Biochemist: The target is the bacterial chemotaxis protein CheW.

Target sequence: MNNKKGADAKELLQLVTFKLGKEEYSLDILSVQEIIRHMEITRVPNAPVFVEGVINLRGRVIPVLDLRKRFGLGAEEMTAQARIIVVDIGSKTVGFRVDSVSEVLRLDADKVEPPPTLTSSIGSEYIKGVGKLDERLIILLDVAHVLTSIEKESLNEVSKAVA

Starting minibinder: SQEERDIAMMKIQLENMKELYEGGDFSDEVQDKMSYYYRRANKYAKANQFKEAMDLIEEAMKVEIKWLKQN

Predicted complex (target, then binder):
């Protein structure tokens, strides 16, 4: 099956990059709805451990995920550089709480390699590939698959529990 | 299709840009840049010039991220 969705060796990716610990990750720019500074996150009892809580973004209740916990990347103290990236993951809008947001960059799609087999610790299902730019390794997330279908359903319950 | 999805997401980004610079606590300089990029991107999007609109959305996001890194 050849459904490259317009991808070829000449396709130019437009990426928003961000940090989780010492690792650099990225999202397709079209997945990013906005980037906001810290705002009060309302904790939701009995939510999955990687769910920080919810925020009220102009009347919309949006669940906020702690990507460090989602990916099992150990806990570190958040700084004033922490941001929430509001992302469309298909049928839902969620916030990704990240350590910092770095930049927007363009990367030739032919510079994206399949994830190494050793990336199974964070799940190759979550990763579209790894881009190499100069001396940087940038992990390209597959936002549609960061959460399983079951986890997406549990986010509906989190949002309803607060509303 | 992927193209239809990309266009829909681009339109959402344009609405978010508008709300962001209208309600944000950006400096006047950043607000002016964001407003400029939004208006031009919106014009291209209405003319179905989606590549040009995407390029301007990218420029606006660069400005936003630079501001966020400093504030």
């Amino acid at each position: 099956m050849n459904n490259k969705k317009g991808a070829d060796a000449k396709e130019l990716l437009q990426l928003v990059t961000f940090k989780l610990g010492k690792e650099e990750y990225s999202l397709d720019i079209l997945s990013v709805q906005e980037i906001i500074r810290h705002m009060e996150i309302t904790r939701v009892p009995n939510a999955p451990v990687f769910v920080e809580g919810v925020i009220n973004l102009r009347g919309r209740v949006i669940p906020v995920l702690d990507l460090r916990k989602r990916f099992g990347l150990g806990a570190e103290e958040m700084t004033a550089q922490a941001r929430i990236i509001v992302v469309d993951i298909g049928s839902k809008t969620v916030g990704f709480r990240v350590d910092s947001v770095s930049e927007v960059l363009r990367l030739d799609a032919d510079k994206v390699e399949p994830p190494p087999t050793l990336t199974s610790s964070i799940g190759s299902e979550y990763i579209k590939g790894v881009g190499k730019l100069d001396e940087r390794l940038i992990i390209l997330l597959d936002v549609a698959h960061v959460l399983t279908s079951i986890e997406k359903e549990s986010l509906n319950e989190v949002s309803k529990a607060v509303a | 299709s992927q193209e239809e999805r990309d266009i829909a997401m681009m339109k959402i980004q344009l609405e978010n840009m508008k709300e962001l610079y209208e309600g944000g606590d950006f400096s006047d300089e950043v607000q002016d840049k964001m407003s400029y990029y939004y208006r031009r991107a919106n014009k291209y999007a209405k003319a179905n010039q989606f590549k040009e609109a995407m390029d301007l959305i990218e420029e606006a996001m660069k400005v936003e991220i630079k501001w966020l890194k400093q504030n």

Structural biologist: Every structure here is computed, and every gain, loss or tie is an estimate rather than a measurement.

Biochemist: Should the binder mutations Asn16Arg and Glu64Leu be avoided?

Structural biologist: No, they greatly boost predicted binding and give us a new running best. In helix 1, Asn16 hydrogen-bonds to the backbone of target Gln33, whereas Arg16 lies against Gln33 and Arg60, despite the latter's like charge. In helix 3, Glu64 only grazes target Ile35, while Leu64 packs against it. That hydrophobic match plausibly helps, but either mutation could be responsible.

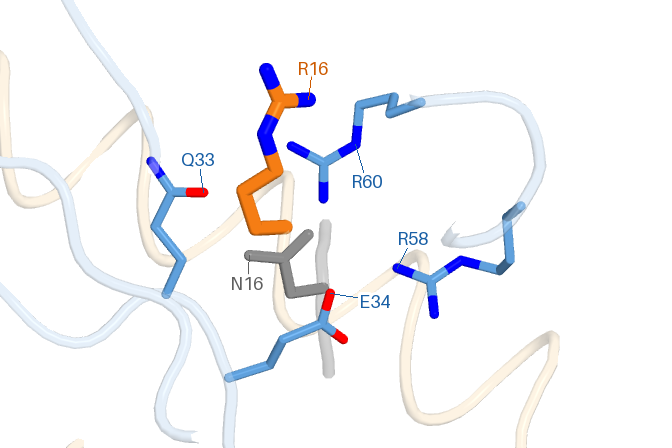
Asn16Arg near target Gln33, Glu34, Arg58 and Arg60, with the old side chain gray, the new one orange and target residues blue. Only one of the repeated predictions is pictured each time, with dashes for its possible hydrogen bonds; the text goes by what most predictions agree on, which may be fewer bonds.

Biochemist: Do Met54Trp and Leu68Gln make a better or a worse binder?

Structural biologist: A much worse one, by prediction. Both are in helix 3. Trp54 keeps methionine's packing on target Gln14 and Leu30 but loses a backbone hydrogen bond to Gln14. Gln68 retains leucine's contacts with target Ile35 and Arg83 and adds hydrogen bonds to both. Binder Glu19 loses its salt bridge to target Arg58, but the contacts don't readily explain so large a drop.

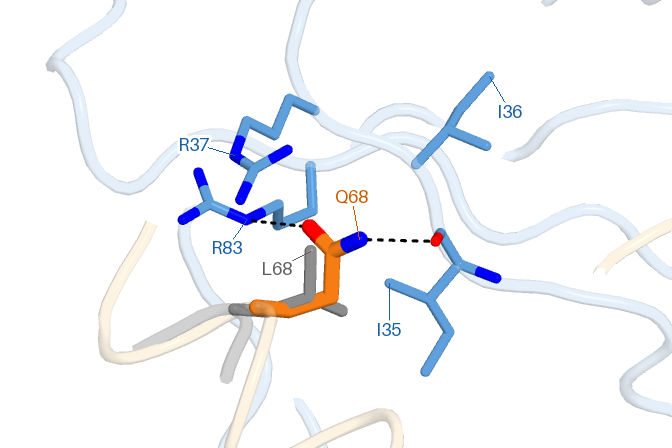
Leu68Gln with target Ile35, Ile36, Arg37 and Arg83.

Biochemist: What happens to affinity with Arg16Asn and Leu64Tyr?

Structural biologist: Predicted affinity falls. Asn16 gives up the contact with target Arg60 and scarcely reaches Gln33. Tyr64 still packs on target Ile35 and adds a hydrogen bond to its backbone. I suspect the loss of arginine's reach, though tyrosine may contribute.

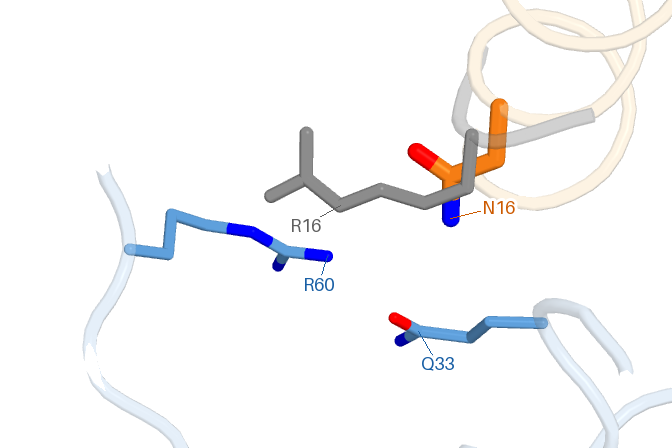
Arg16Asn with target Gln33 and Arg60.

Biochemist: Should we avoid Glu3Ser with Glu58Pro?

Structural biologist: Not necessarily; the pair is predicted to be neutral, so the running best stands. Binder position 3 hardly meets the target either way. Glu58, in helix 3, hydrogen-bonds to target Gln14, packs on Val104 and Arg106, and forms a salt bridge with Arg106. Proline trades all that for packing on Gln14 and Ile29, which may compensate.

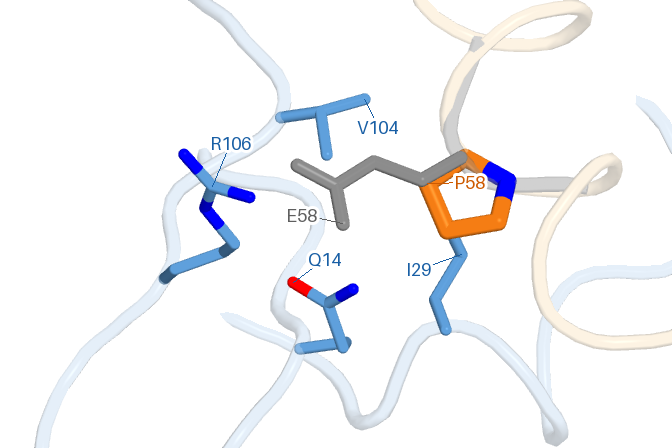
Glu58Pro with target Gln14, Ile29, Val104 and Arg106.

Biochemist: Is the binder better or worse with Asp6Glu?

Structural biologist: Neither; it stays comparable in the predictions, and we keep Asp6. Both acidic side chains rest against target Leu30 from helix 1, so the extra methylene seems to add little.

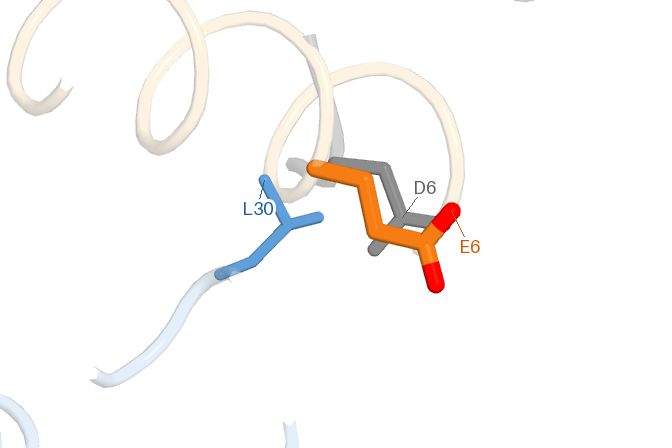
Asp6Glu beside target Leu30.

Biochemist: How does affinity respond to Ile65Asn and Leu68Gln?

Structural biologist: It is predicted to fall sharply, with no reliable bound arrangement. In the running best, Ile65 in helix 3 sits against target Ile35, Val101 and Glu103, and Leu68 against Ile35 and Arg83. Making both polar probably undermines the hydrophobic patch around Ile35.

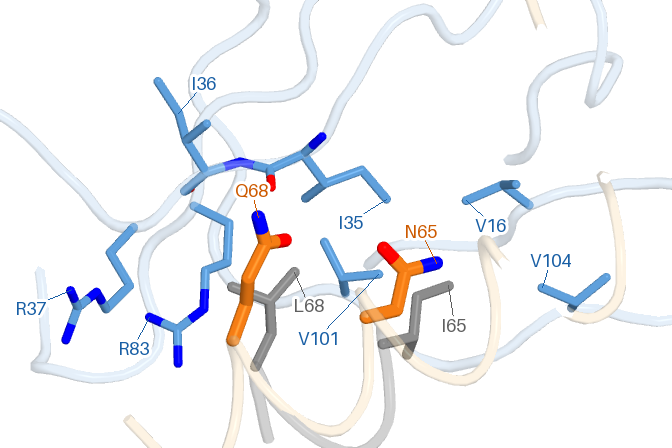
Ile65Asn and Leu68Gln, overlaid on the earlier pose, near target Val16, Ile35, Arg83 and Val101.

Biochemist: Are Gln13Trp and Ile57Asp mutations to avoid?

Structural biologist: Yes, predicted binding drops steeply, and the binder's placement becomes uncertain. Gln13, in helix 1, hydrogen-bonds to the backbone of target Ile29 and Val32, an arrangement tryptophan is unlikely to copy. Asp57 puts a charge where helix 3 had an isoleucine against target Ile29. Either could be damaging.

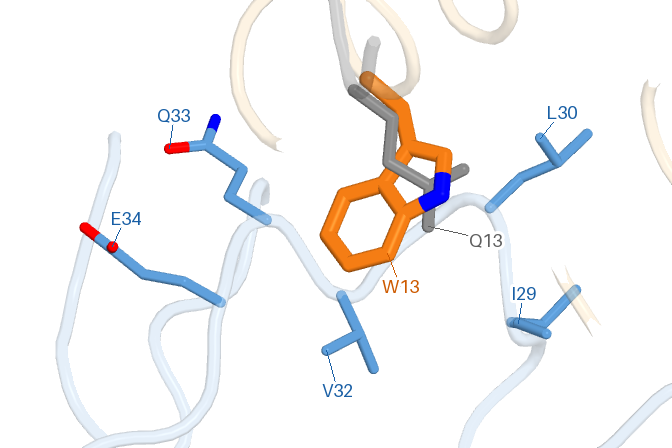
Gln13Trp, overlaid on the earlier pose, near target Ile29, Leu30, Val32 and Gln33.

Biochemist: Does Met17Leu give a better or a worse binder?

Structural biologist: A better one, as modelled, and it becomes the running best. Met17, in helix 1, only brushes target Gln33, and leucine makes no consistent target contact. The contacts don't explain the gain; an effect on the binder's own fold is one guess.

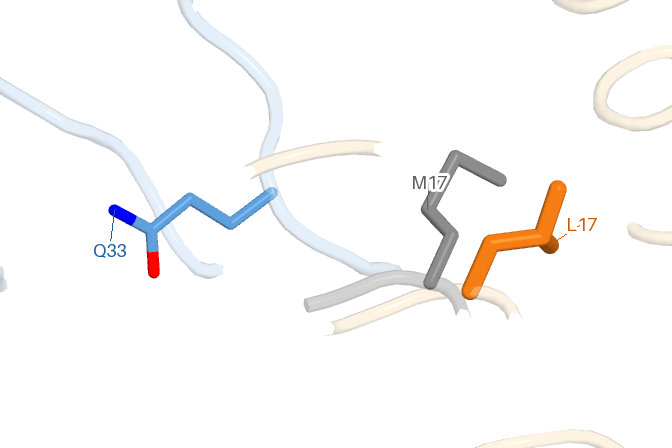
Met17Leu near target Gln33.

Biochemist: What do Gln13Leu and Lys62Asn do to affinity?

Structural biologist: Computed affinity plunges, and no trustworthy pose emerges. Leucine's side chain cannot make Gln13's hydrogen bonds to the target backbone. Asparagine is shorter than Lys62, which lies against target Val104 from helix 3. Both losses are plausible causes, and this step can't separate them.

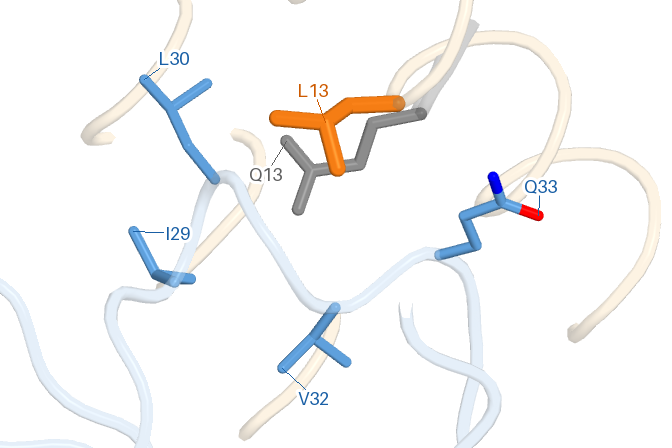
Gln13Leu, overlaid on the earlier pose, near target Ile29, Leu30, Val32 and Gln33.

Biochemist: Should Leu68Val be avoided?

Structural biologist: Yes, predicted binding drops a long way. Valine keeps the packing on target Ile35 and the backbone hydrogen bond to Arg83, but no longer packs against Arg83. Binder Trp67 also loses target Arg37, and binder Arg16 loses Arg60. Hydrophobicity alone seems insufficient here. Leucine's length may matter too, and valine is less suited to helices.

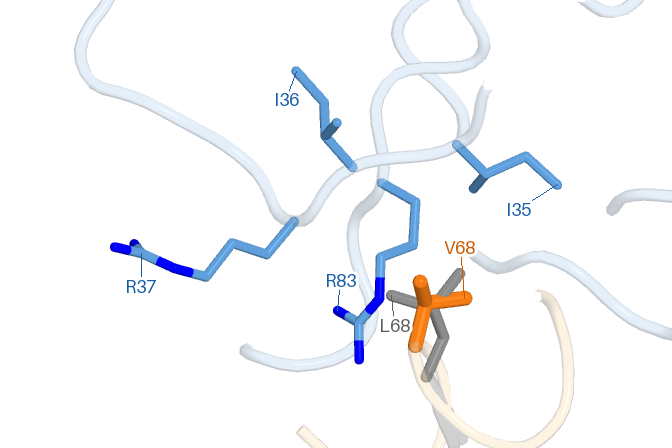
Leu68Val with target Ile35, Ile36, Arg37 and Arg83.

Biochemist: Better or worse with Ile57Phe and Leu68Asp?

Structural biologist: Worse, according to the prediction. Phe57 packs on target Ile29, which isoleucine only skims in the running best. Asp68 forms salt bridges with target Arg37 and Arg83 but leaves Ile35. Elsewhere, binder Gln13 loses its hydrogen bond to Ile29, and binder Glu19 its salt bridge to Arg58. Charge pairing may be a poor substitute for leucine's fit, though Phe57 could share the blame.

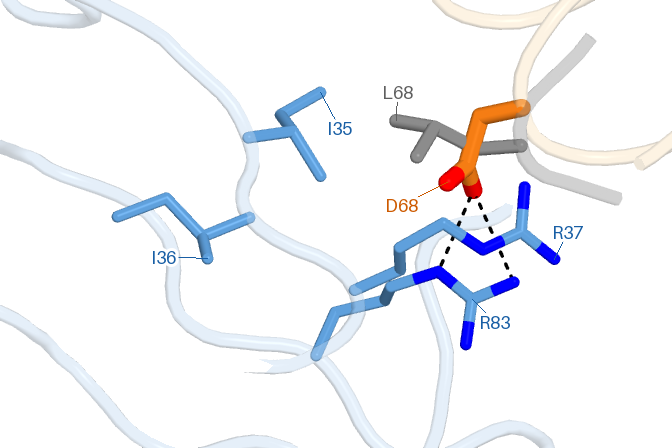
Leu68Asp with target Ile35, Ile36, Arg37 and Arg83.

Biochemist: What happens to affinity when Met9Phe and Ile65Lys go in?

Structural biologist: Predicted affinity falls heavily, without a dependable model of the complex. Met9, in helix 1, touches target Leu30 and Asp88, where a rigid ring may fit badly. Lys65 brings a charge to isoleucine's place beside target Ile35 and Val101. That echoes the step containing Ile65Asn, but neither isolates position 65.

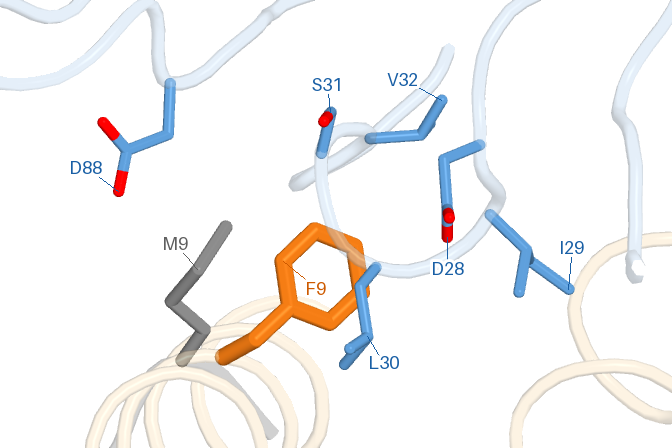
Met9Phe, overlaid on the earlier pose, near target Asp28, Leu30, Ser31 and Asp88.

Biochemist: Should we steer clear of Met9Gln with Ala47Lys?

Structural biologist: No, the pair boosts predicted binding and joins the running best. Gln9 keeps the packing on target Leu30 and turns simple contact with Asp88 into a hydrogen bond, as suits an amide beside a carboxylate. Position 47, in helix 2, has no lasting target contact before or after. Gln9 offers the visible explanation, but Lys47 could help indirectly.

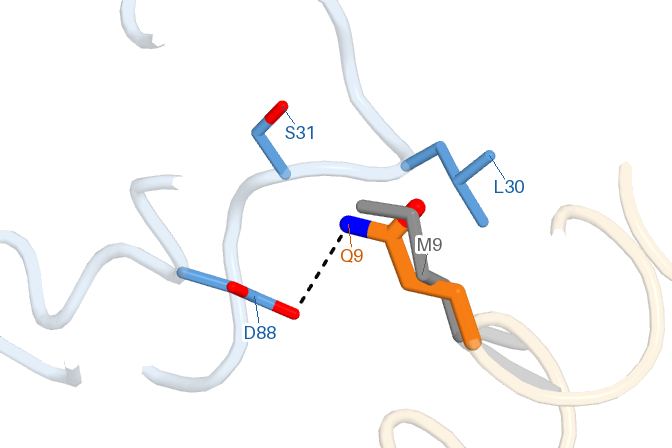
Met9Gln with target Leu30, Ser31 and Asp88.

Biochemist: Does Arg16Lys make the binder better or worse?

Structural biologist: Far worse, in the predictions. Lysine still lies against target Gln33 and carries a positive charge near Arg60, but it no longer packs on Arg60. Arginine's flat guanidinium group can stack against another arginine, so shape and reach may be what offset the repulsion.

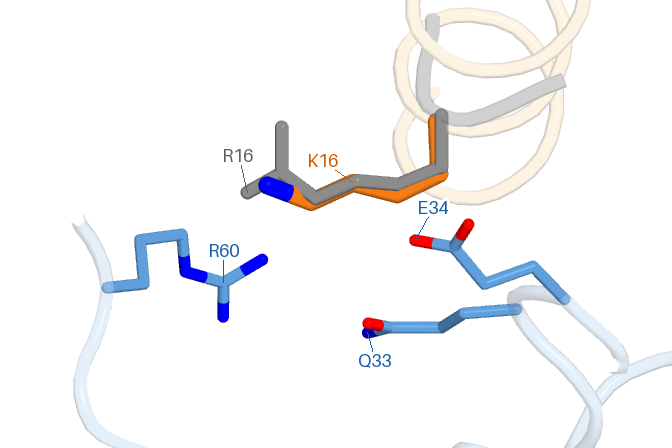
Arg16Lys with target Gln33, Glu34 and Arg60.

Biochemist: Where does affinity go with Glu58Ala?

Structural biologist: Down, by prediction. Alanine loses the hydrogen bond to target Gln14 and the salt bridge to Arg106, and barely reaches Ile29 and Val104. Proline also lacked those polar bonds, yet kept some packing and was tolerated alongside Glu3Ser. I infer that filling this space may matter more than charge.

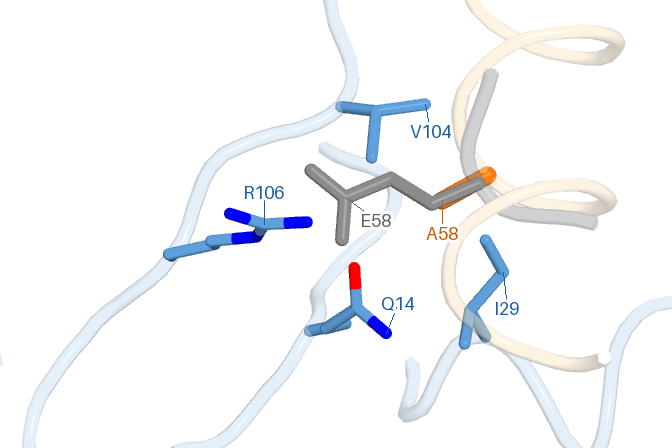
Glu58Ala with target Gln14, Ile29, Val104 and Arg106.

Biochemist: Should Arg16Met and Lys62His be avoided?

Structural biologist: Yes, predicted binding drops severely, leaving no credible pose. Methionine removes the like charge near target Arg60, but also the guanidinium group that may stack there. Histidine may not reproduce Lys62's contact with target Val104. Their separate effects are unknown.

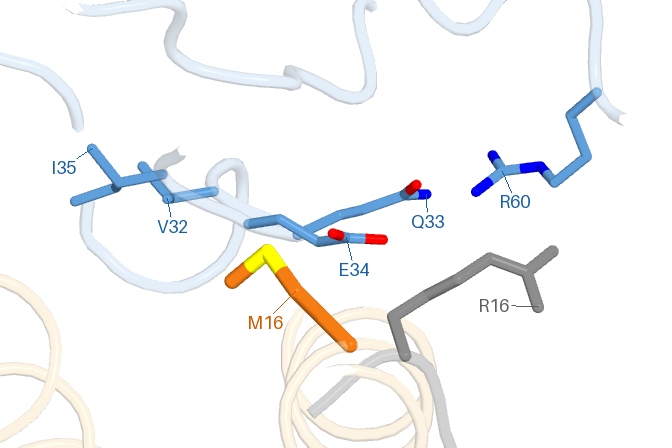
Arg16Met, overlaid on the earlier pose, near target Gln33, Glu34, Ile35 and Arg60.

Biochemist: Do Arg16Lys and Lys69Glu yield a better or a worse binder?

Structural biologist: A much worse one, as computed, with its placement unresolved. Lys69, late in helix 3, hydrogen-bonds to the backbone of target Ser102, and glutamate's side chain cannot donate such a bond. But Arg16Lys alone already carries a large predicted cost, so Glu69's share is unclear.

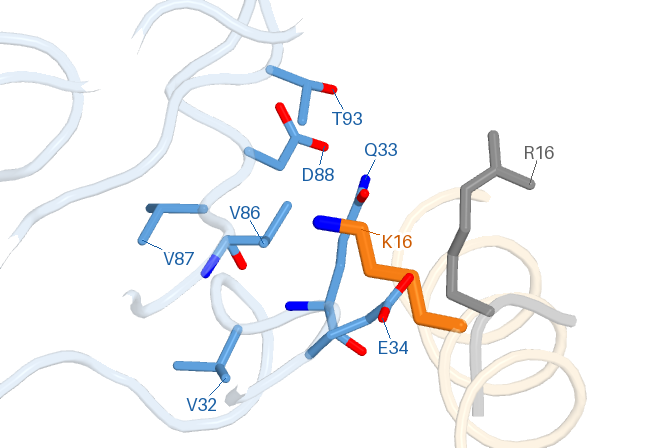
Arg16Lys, overlaid on the earlier pose, near target Val32, Gln33, Glu34 and Asp88.

Biochemist: What does Leu20His do to affinity?

Structural biologist: Predicted affinity holds steady, so Leu20 stays. From helix 1, leucine only brushes target Glu34, Ile35, Ile36 and Arg58. Histidine packs on Glu34 and hydrogen-bonds to the Ile35 backbone, perhaps gaining only what it pays to shed water.

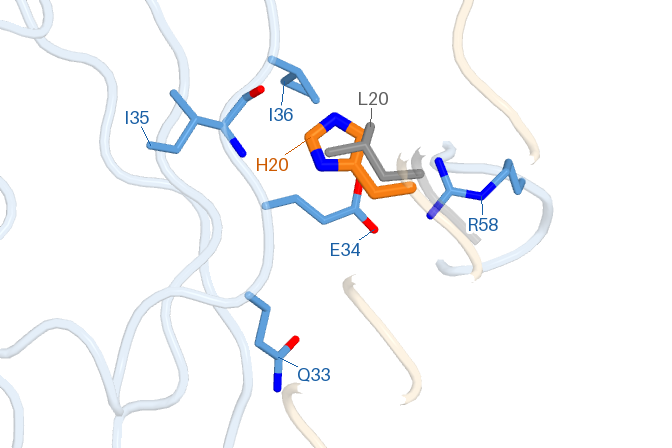
Leu20His with target Gln33, Glu34, Ile35, Ile36 and Arg58.

Biochemist: Which design comes out best overall?

Structural biologist: The one carrying Met9Gln, Asn16Arg, Met17Leu, Ala47Lys and Glu64Leu. It is predicted to bind far better than the start, with a confidently modelled interface.

Its sequence is: SQEERDIAQMKIQLERLKELYEGGDFSDEVQDKMSYYYRRANKYAKKNQFKEAMDLIEEAMKVLIKWLKQN

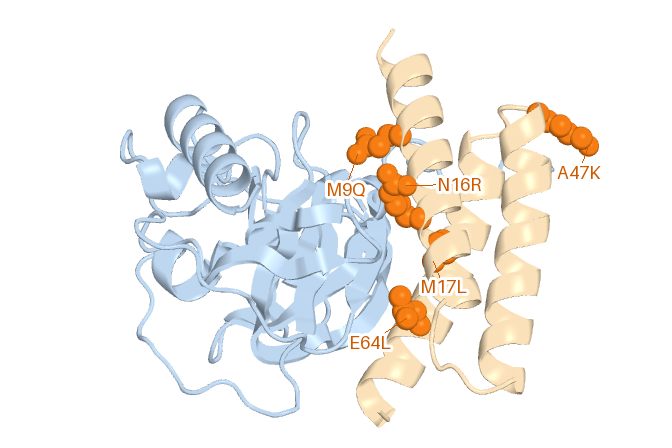
The final complex, with the target pale blue, the binder pale orange and side chains that differ from the start as orange spheres.

Biochemist: So what does CheW want from a binder?

Structural biologist: On helix 3, the predictions favor hydrophobic side chains around target Ile35: Leu64, Ile65 and Leu68. Position 58 seems to need enough bulk to pack in the site formed by target Gln14, Ile29, Val104 and Arg106. On helix 1, they favor Arg16 against target Gln33 and Arg60, amides at 9 and 13 for hydrogen bonds to target Asp88 and the backbone of Ile29 and Val32, and Leu17 just off the interface. Binder Lys62 and Lys69 look worth keeping, although they, like positions 9, 13, 64 and 65, only change in pairs.

The predictions most clearly disfavor lysine at 16, valine at 68 and alanine at 58. Paired mutations also argue against polar or charged residues at 65 and 68, and against hydrophobic ones at 13. Extra hydrogen bonds or salt bridges alone are no reason to expect tighter binding, especially when they displace a well-fitting hydrophobic side chain.